# Antibody mutations against a DUF2019 domain-containing protein

The target is a DUF2019 domain-containing protein from Bacteroidota.

Target sequence: MTKITDTAIALSKFEEAAIKHSEATQQGDYKMANSAYAILRKIYAFLKEQSDIQMLSQFLDHPSTGVRLWAATYLLPVSESEGLKVLRQITKEPGIHSLTAKTTVDEWLKGALKL

Starting antibody Fv, numbered sequentially along each chain: VH: QVQLQESGPGLVAPSQSLSITCTVSGFSLAFHGINWVRQPPGKGLEWLGMIWISGLTMYNSALKSRLSISKDNSKSQVFLKMNSLHTDDTARYYCARYSKYGLIYWGQGTTVTVSS VL: DIVLTQSPASLSASVGETVTITCRASGNIYDRLAWYQQKQGKSPQLLVYYADELADGVPSRFSGSGSGTQYSLKINSLQPDDFGSYYCQHYSDTATFGGGTKLEIK

In silico complex, binder last:
């Protein structure tokens, strides 16, 4: 994995990892999905340490549903209304991400979502 | 202060290529994507495509075979190229910055006329 | 590809009136719809995103509504500065603008 040394690198790697996670999930490739998730967790930790999570808001209209899903999820602690708006829109879409979005919203609202 | 400025050739002959540069200031292309939109005289807006921070591009499907969007973050520039021009490509061309959920910052646009 | 049909194509109204502009999508766009205002000779300006969220600095007399394939922009108590053209746009894998609505003073 490329070393994350600043926010610009983190944001570029976020886009790549979120797309890979979505593709791997659709294909049932659990090894690749878990690897992409590990990268996403490292990126989130970096952005949190830099107080830059809100920079993910530009991804909330991204053409990839996986990018929108991860960005909205990670934004919940710092931009709840924006994150929920996007997640709720994803729950209405067809495809495999709608269930994940619904689960994420339900877990967040009851205080059980672990980020 | 966020600004975008388009620079293009003004007049181009049919069948040739169009190149337009969007120069940005007040923000970094490392953190924001850029869209291209055009408007023929007296007509509506037509989305051409976009480039995201990673370099990922998306294009209007009707124009995809003729369009190329690229950028140089160090120069704060985004480039639009369109091949095989027709007179119907006469328009004002805009670049616009993504902000959350939409295109908030627009350039003033540059007019390109495709004529013999 | 999603096609957006705006209606009416043009509309005449007086200052103080309330007008509604509609945008119909050829398929469900899941509230991923924005509204833009363009005054003569100027660049477009964002008014509404996510169908019903006002952009920063937009007066509250503007409102967006709708879901699925049917969306509307409502302008209460028209002001002289509101005359111009209005466009809807959706975002998905690609983006598309509606054909526009020209709002003219009666």
């Amino acid at each position: 994995m490329t070393k994350i040394t600043d926010t610009a690198i983190a944001l570029s790697k976020f886009e790549e990892a979120a797309i890979k996670h979505s593709e791997a999930t659709q294909q049932g490739d659990y090894k690749m999905a878990n690897s992409a998730y590990a990268i996403l967790r490292k990126i989130y930790a970096f952005l949190k340490e830099q107080s830059d999570i809100q920079m993910l808001s530009q991804f909330l209209d991204h053409p990839s549903t996986g990018v929108r899903l991860w960005a909205a999820t990670y934004l919940l602690p710092v931009s709840e209304s924006e994150g929920l708006k996007v997640l709720r829109q994803i729950t209405k879409e067809p495809g495999i991400h709608s269930l994940t979005a619904k689960t994420t919203v339900d877990e967040w609202l009851k205080g059980a979502l672990k980020l | 202060q966020v600004q975008l400025q388009e620079s293009g050739p003004g007049l181009v002959a049919p069948s040739q290529s169009l190149s337009i540069t969007c120069t940005v200031s007040g923000f970094s292309l490392a953190f924001h994507g850029i869209n291209w939109v055009r408007q023929p005289p007296g007509k509506g807006l037509e989305w051409l495509g976009m480039i995201w921070i990673s370099g990922l591009t998306m294009y209007n499907s009707a124009l995809k075979s003729r369009l190329s969007i690229s950028k140089d973050n160090s120069k704060s520039q985004v480039f639009l190229k369109m091949n095989s021009l027709h007179t119907d490509d006469t328009a004002r061309y805009y670049c616009a910055r993504y902000s959350k959920y939409g295109l908030i910052y627009w350039g003033q646009g540059t007019t390109v006329t495709v004529s013999s | 590809d999603i096609v957006l049909t705006q209606s009416p194509a043009s509309l005449s109204a007086s200052v103080g009136e309330t007008v509604t502009i509609t945008c119909r999508a050829s398929g469900n766009i899941y509230d991923r719809l924005a509204w833009y205002q363009q005054k003569q000779g100027k660049s477009p300006q964002l008014l509404v995103y996510y169908a019903d969220e006002l952009a920063d600095g937009v007066p509250s007399r503007f409102s967006g509504s709708g879901s699925g394939t049917q969306y509307s922009l409502k302008i209460n108590s028209l002001q002289p500065d509101d005359f111009g053209s209005y466009y809807c746009q959706h975002y998905s894998d690609t983006a598309t603008f509606g054909g526009g609505t020209k709002l003219e003073i009666k």

All structures and binding outcomes here are computed predictions, and none comes from a measurement.

## Design 1

Problem: Heavy-chain F31 rests against target T7, A8, L11 and M55, with a backbone hydrogen bond to Q58. Heavy-chain G102 grazes target D61, and light-chain Y30 lies against target K92, E93 and P94. What do heavy-chain F31T/G102Y and light-chain Y30E do?

Solution: Predicted affinity falls sharply, and the starting antibody remains the incumbent. The complex cannot be modelled reliably. Losing two aromatic surfaces or crowding the glycine's site could be responsible, but the effects cannot be separated.

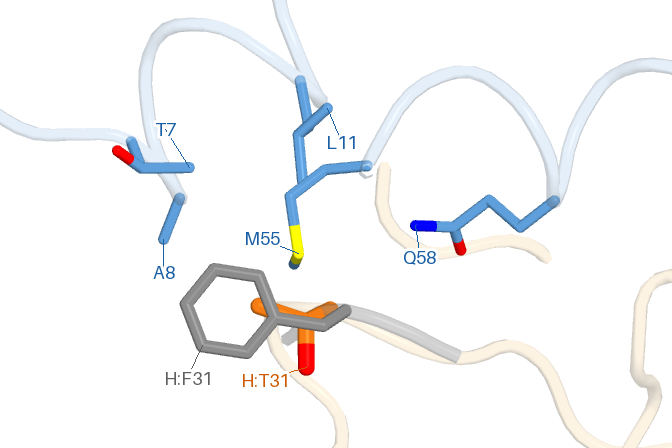
Heavy-chain F31T beside target T7, A8, L11, M55 and Q58, with the old side chain gray, the new one orange and target residues blue. Only one of the repeated predictions is pictured each time, with dashes for its possible hydrogen bonds; only those that persist from model to model count as bonds in the text.

## Design 2

Problem: Heavy-chain Y98, in CDR-H3, leans on target D61. How does Y98H fare?

Solution: It ranks better and becomes the incumbent. Histidine keeps the packing and adds a hydrogen bond to target D61, so the smaller polar ring probably suits this acidic residue better. Nearby, heavy-chain K100 gains contact with target S57, while heavy-chain Y101 loses contact with target L60.

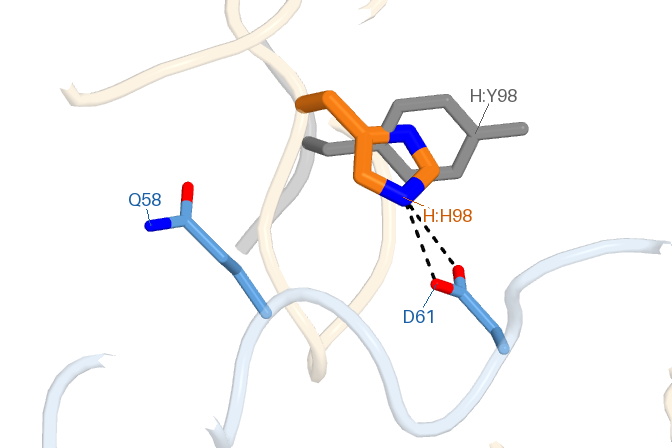
Heavy-chain Y98H with target Q58 and D61.

## Design 3

Problem: Heavy-chain K100, in CDR-H3, touches target S57 and forms a salt bridge with E82. What follows from K100R?

Solution: The calculation disfavors it, and lysine stays. Arginine retains the salt bridge, adds a hydrogen bond to target S57 and packs against both S57 and E82. These added contacts do not explain the decline.

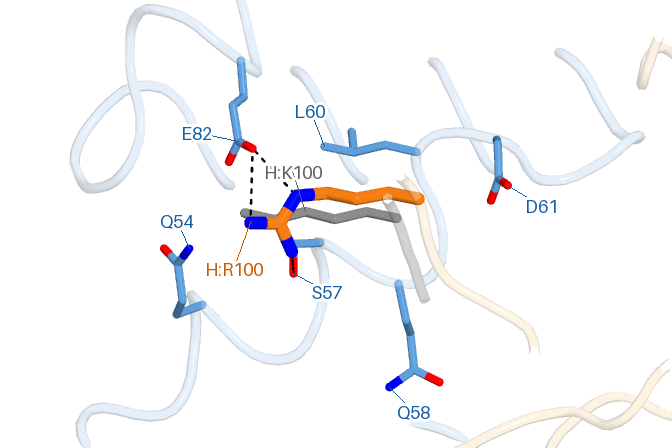
Heavy-chain K100R among target S57, Q58, L60, D61 and E82.

## Design 4

Problem: Heavy-chain F31 covers target T7, A8, L11 and M55, and heavy-chain I53 meets target L11, S12, Q58 and F59. Heavy-chain K100 and Y101 both engage target E82. What happens with F31R/I53V/K100R/Y101G?

Solution: Predicted affinity rises, and all four mutations carry forward. Heavy-chain R31 preserves phenylalanine's contacts, plausibly through its long hydrocarbon stem, and V53 still reaches target L11 and F59. Heavy-chain R100 keeps the salt bridge, while G101 trades tyrosine's hydrogen bond to target E82 for a backbone one to D61. Light-chain D31 gains contact with target Q89. Glycine may let CDR-H3 settle closer, although no single mutation can be credited.

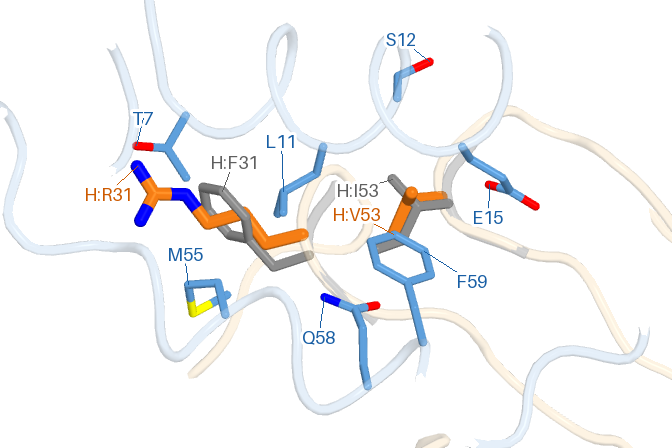
Heavy-chain F31R/I53V near target T7, L11, S12, M55, Q58 and F59.

## Design 5

Problem: Heavy-chain H32, in CDR-H1, only brushes target M55 and Q58. How does H32N compare?

Solution: The ranking hardly moves, and the incumbent stands. Asparagine makes just a glancing contact with target Q58, so one marginal polar side chain seems to have replaced another.

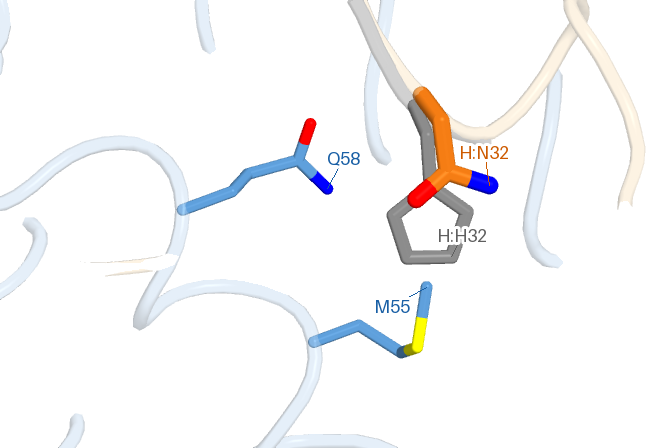
Heavy-chain H32N next to target M55 and Q58.

## Design 6

Problem: Heavy-chain W52, in CDR-H2, spans target E15, F59, H62 and P63, while heavy-chain S99 skims target D61. What is the effect of W52L/S99K?

Solution: The pair ranks far worse and is dropped. No dependable binding arrangement emerges. Leucine probably cannot cover the surface that tryptophan's broad ring does, but the added positive charge in CDR-H3 may also contribute.

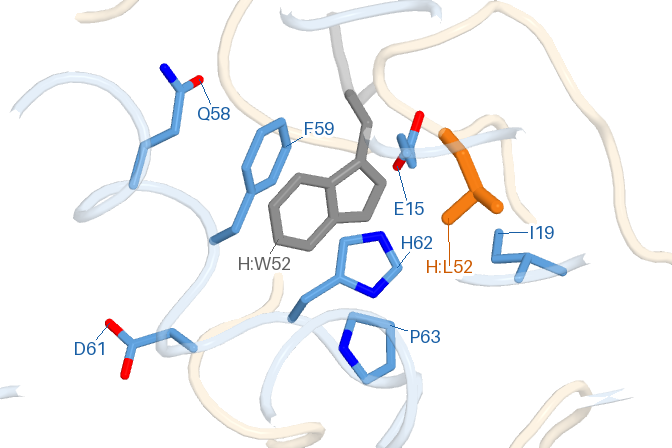
Heavy-chain W52L with target E15, I19, F59, H62 and P63.

## Design 7

Problem: Heavy-chain H32 sits at the fringe of target M55 and Q58. What does H32Y do?

Solution: Predicted affinity is essentially unchanged, so histidine remains. Tyrosine packs against target M55, but light-chain D31 loses its salt bridge to target K92, and light-chain Y50 loses contact with target V86. The gain and losses may offset each other.

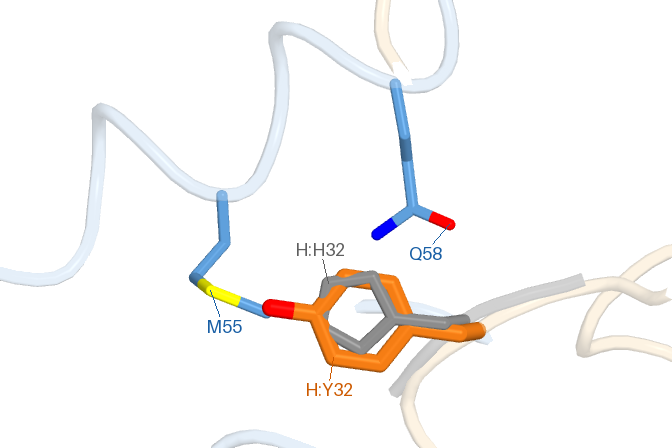
Heavy-chain H32Y alongside target M55 and Q58.

## Design 8

Problem: Heavy-chain S99, in CDR-H3, has only faint contact with target D61. Where does S99E rank?

Solution: It is favored by the calculation and joins the incumbent. Glutamate is just as marginal a partner for target D61 as serine, so direct contacts do not account for the gain.

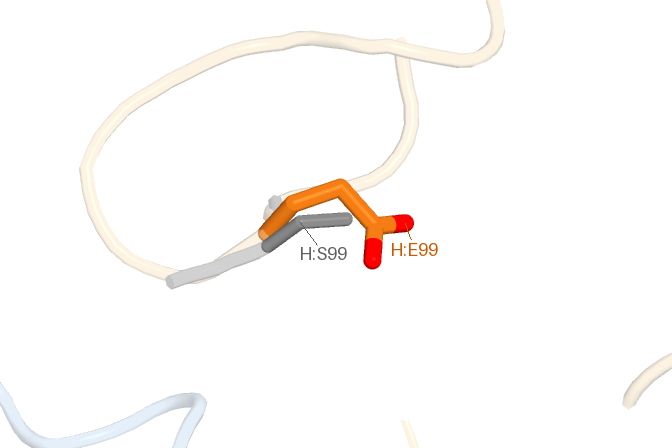
Close-up of heavy-chain S99E, with no target residue near enough to be drawn.

## Design 9

Problem: Heavy-chain M58, in CDR-H2, rests on target P63, and light-chain S92, in CDR-L3, has no persistent target contact. What comes of heavy-chain M58N with light-chain S92G?

Solution: The design ranks better, and both mutations are kept. Each new residue merely grazes target P63, and light-chain R32 loses a salt bridge to target E93. The contacts offer no clear reason for the improvement, and either mutation could be its source.

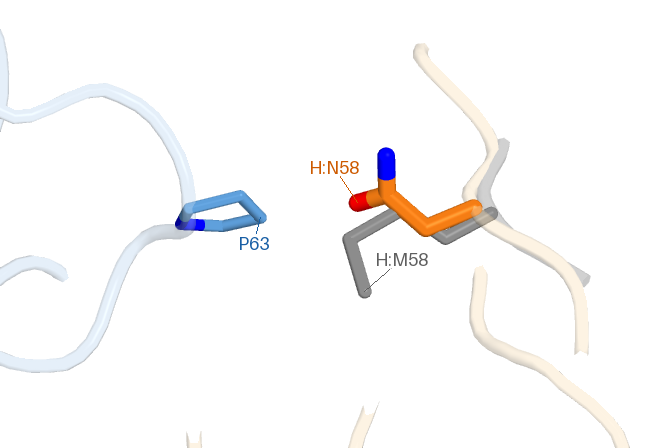
Heavy-chain M58N beside target P63.

## Design 10

Problem: Heavy-chain H32 brushes target M55 and Q58, and heavy-chain L103 makes no lasting target contact. Light-chain E53, in CDR-L2, packs and forms a salt bridge with target K85. How do heavy-chain H32Y/L103A and light-chain E53D fare?

Solution: Predicted affinity rises, making this the incumbent. Heavy-chain Y32 lies against target M55, heavy-chain A103 stays off the interface, and light-chain D53 keeps both interactions with target K85. Heavy-chain S54 gains contact with target E16, while heavy-chain G101 loses its bond to target D61. H32Y alone is neutral in design 7, which suggests that the other mutations or the combination matter.

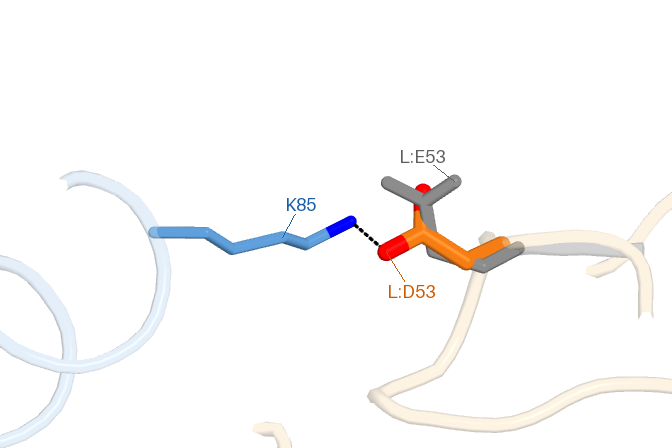
Light-chain E53D with target K85.

## Design 11

Problem: Heavy-chain W52 and V53 share target F59, and heavy-chain R100 pairs with target E82. Light-chain R32 hydrogen-bonds to the backbone of target D61 and H62, close to the like charge of target R68. What results from heavy-chain W52F/V53I/R100Y plus light-chain R32L?

Solution: The calculation strongly disfavors the set, and the incumbent holds. The antibody cannot be placed with confidence. Shrinking the tryptophan and removing the light-chain hydrogen bonds are plausible causes, though neither is tested alone.

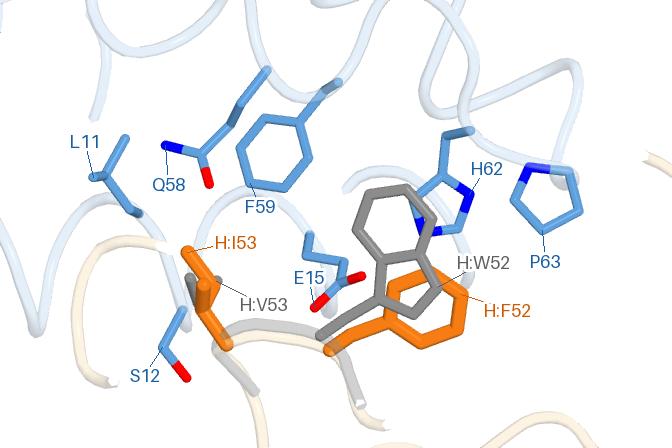
Heavy-chain W52F/V53I among target L11, E15, F59, H62 and P63.

## Design 12

Problem: Light-chain Y30, in CDR-L1, lies along target K92, E93 and P94. What does Y30L change?

Solution: It ranks about level with the incumbent and is not adopted. Leucine still meets target K92 and E93 and adds a backbone hydrogen bond to Q89, though other light-chain packing on target K85, V86 and Q89 lapses. An aromatic ring appears optional here.

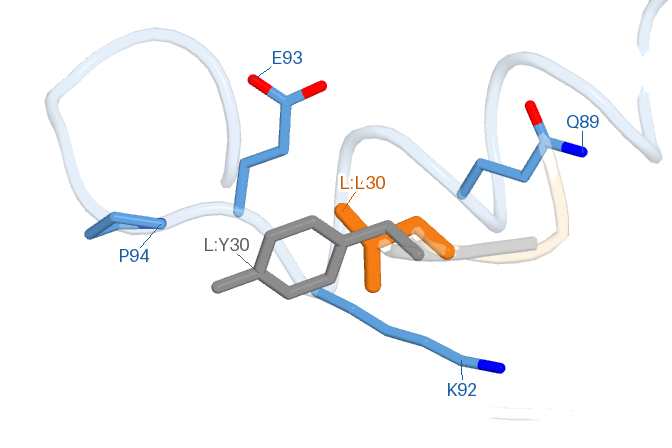
Light-chain Y30L near target Q89, K92, E93 and P94.

## Design 13

Problem: Heavy-chain Y32 touches target M55, heavy-chain G33 skims target Q58, and light-chain Y30 covers target K92 through P94. How do heavy-chain Y32F/G33S and light-chain Y30F compare?

Solution: The calculation shows no real preference, so the incumbent stays. Heavy-chain F32 retains target M55, light-chain F30 retains target K92 and E93, and heavy-chain S33 hydrogen-bonds to target Q58. The tyrosine hydroxyls seem dispensable, and the new bonds may only repay the cost of displacing water.

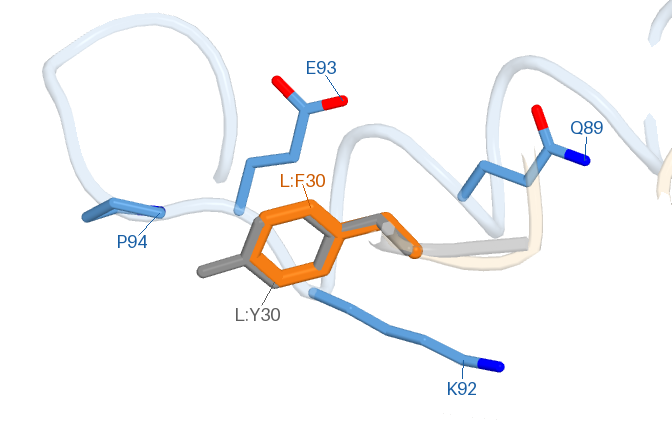
Light-chain Y30F beside target Q89, K92, E93 and P94.

## Design 14

Problem: Heavy-chain R31 lies across target T7, A8 and L11 and makes a backbone hydrogen bond to Q58. Heavy-chain Y32 meets target M55. What happens with R31S/Y32F?

Solution: Predicted affinity holds steady, and neither mutation is kept. Serine gives up the packing but preserves the bond to target Q58, while phenylalanine stays on M55. Arginine's packing therefore seems to contribute little in this setting.

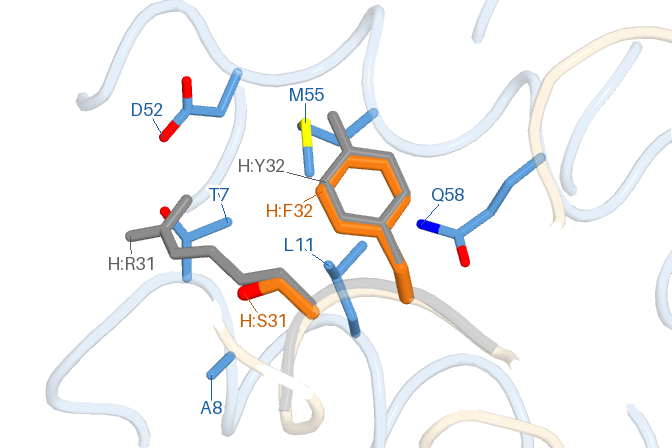
Heavy-chain R31S/Y32F with target T7, A8, L11, M55 and Q58.

## Design 15

Problem: Heavy-chain V53 contacts target L11 and F59, heavy-chain E99 grazes target Q58 and D61, and heavy-chain R100 pairs with target E82. Light-chain Y91, in CDR-L3, leans on target D61. What do heavy-chain V53L/E99G/R100E and light-chain Y91R do?

Solution: The design ranks much the same, leaving the incumbent in place. Heavy-chain L53 keeps valine's contacts and reaches target S12, while heavy-chain G99 only brushes target Q58. Light-chain R91 forms a salt bridge with target D61, but heavy-chain E100 brings a like charge near target E82, and heavy-chain S54 loses its backbone bond to target E15. Opposing effects may cancel.

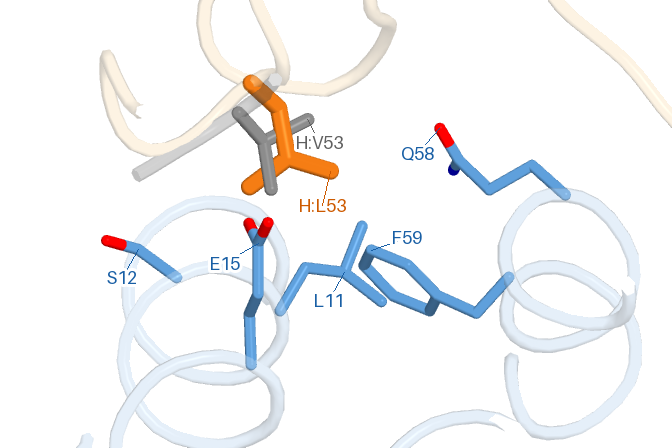
Heavy-chain V53L among target L11, S12, E15, Q58 and F59.

## Design 16

Problem: Heavy-chain V53, in CDR-H2, sits against target L11 and F59. How does V53S fare?

Solution: Predicted affinity falls, and valine is retained. Serine scarcely reaches target L11, Q58 and F59. Neighboring heavy-chain W52 and S54 each lose an interaction with target E15, although some contacts form elsewhere. A small polar side chain probably leaves this hydrophobic patch poorly covered, whereas valine, isoleucine and leucine all pack against it.

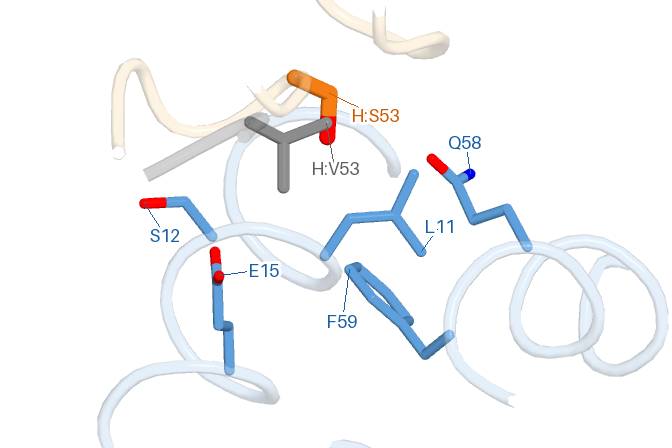
Heavy-chain V53S near target L11, S12, E15, Q58 and F59.

## Design 17

Problem: Light-chain D31, in CDR-L1, touches target Q89. What is the effect of D31Q?

Solution: It is neither favored nor disfavored, and aspartate stays. Glutamine keeps the contact with target Q89, while light-chain Y50 and D53 lose packing on target V86 and K85, respectively. The negative charge appears unnecessary at this position.

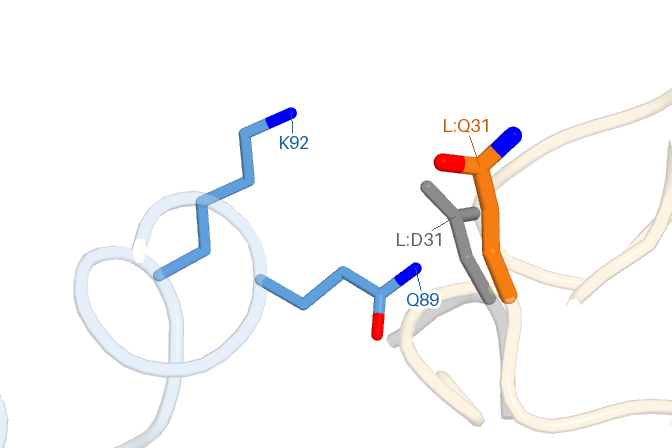
Light-chain D31Q next to target Q89 and K92.

## Design 18

Problem: Heavy-chain R100 lies against target S57 and E82, forming a salt bridge with the latter. Where does R100L rank?

Solution: It comes out about even, and the incumbent is unchanged. Leucine keeps contact with target S57 but has no salt bridge, and light-chain Y50 loses contact with target L60. The charge pair probably adds little, as is common where water competes for charged groups.

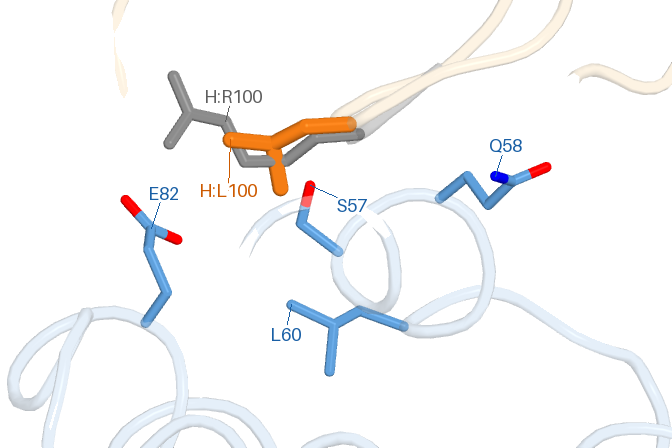
Heavy-chain R100L with target S57, Q58, L60 and E82.

## What does this target want from a binder?

Design 10 is the best overall, ranking far better than the start, with a confidently predicted interface. It carries heavy-chain F31R/H32Y/I53V/M58N/Y98H/S99E/K100R/Y101G/L103A and light-chain E53D/S92G.

Final sequence: VH: QVQLQESGPGLVAPSQSLSITCTVSGFSLARYGINWVRQPPGKGLEWLGMIWVSGLTNYNSALKSRLSISKDNSKSQVFLKMNSLHTDDTARYYCARHERGGAIYWGQGTTVTVSS VL: DIVLTQSPASLSASVGETVTITCRASGNIYDRLAWYQQKQGKSPQLLVYYADDLADGVPSRFSGSGSGTQYSLKINSLQPDDFGSYYCQHYGDTATFGGGTKLEIK

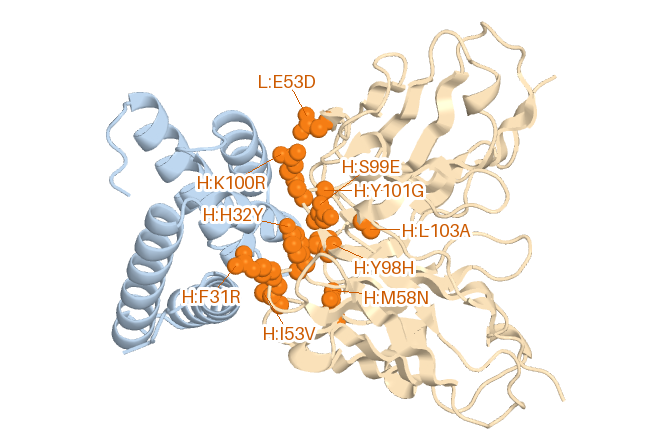
The whole final complex, with the target pale blue, the antibody pale orange and side chains that differ from the start as orange spheres.

On the heavy chain, the predictions favor an aliphatic side chain at position 53 against target L11 and F59, and histidine over tyrosine at position 98, where it hydrogen-bonds to target D61. They also favor glutamate over serine at position 99, for no evident structural reason. The broad ring of heavy-chain W52 appears central, covering target E15, F59, H62 and P63, while heavy-chain S54 hydrogen-bonds to target E15.

On the light chain, the favored model has R32 bonding to the backbone of target D61 and H62, Y50 resting on target L60, K85 and V86, and acidic residues at positions 52 and 53 pairing with target K85. Their individual contributions are untested. Light-chain positions 30 and 31 and heavy-chain positions 31, 32 and 100 each tolerate several side chains, and added contacts there do not reliably raise predicted affinity.

The predictions argue against a small polar residue at heavy-chain position 53. They also caution against shrinking heavy-chain W52, removing light-chain R32, or combining heavy-chain F31T/G102Y with light-chain Y30E, although each of these warnings comes from mutations made together.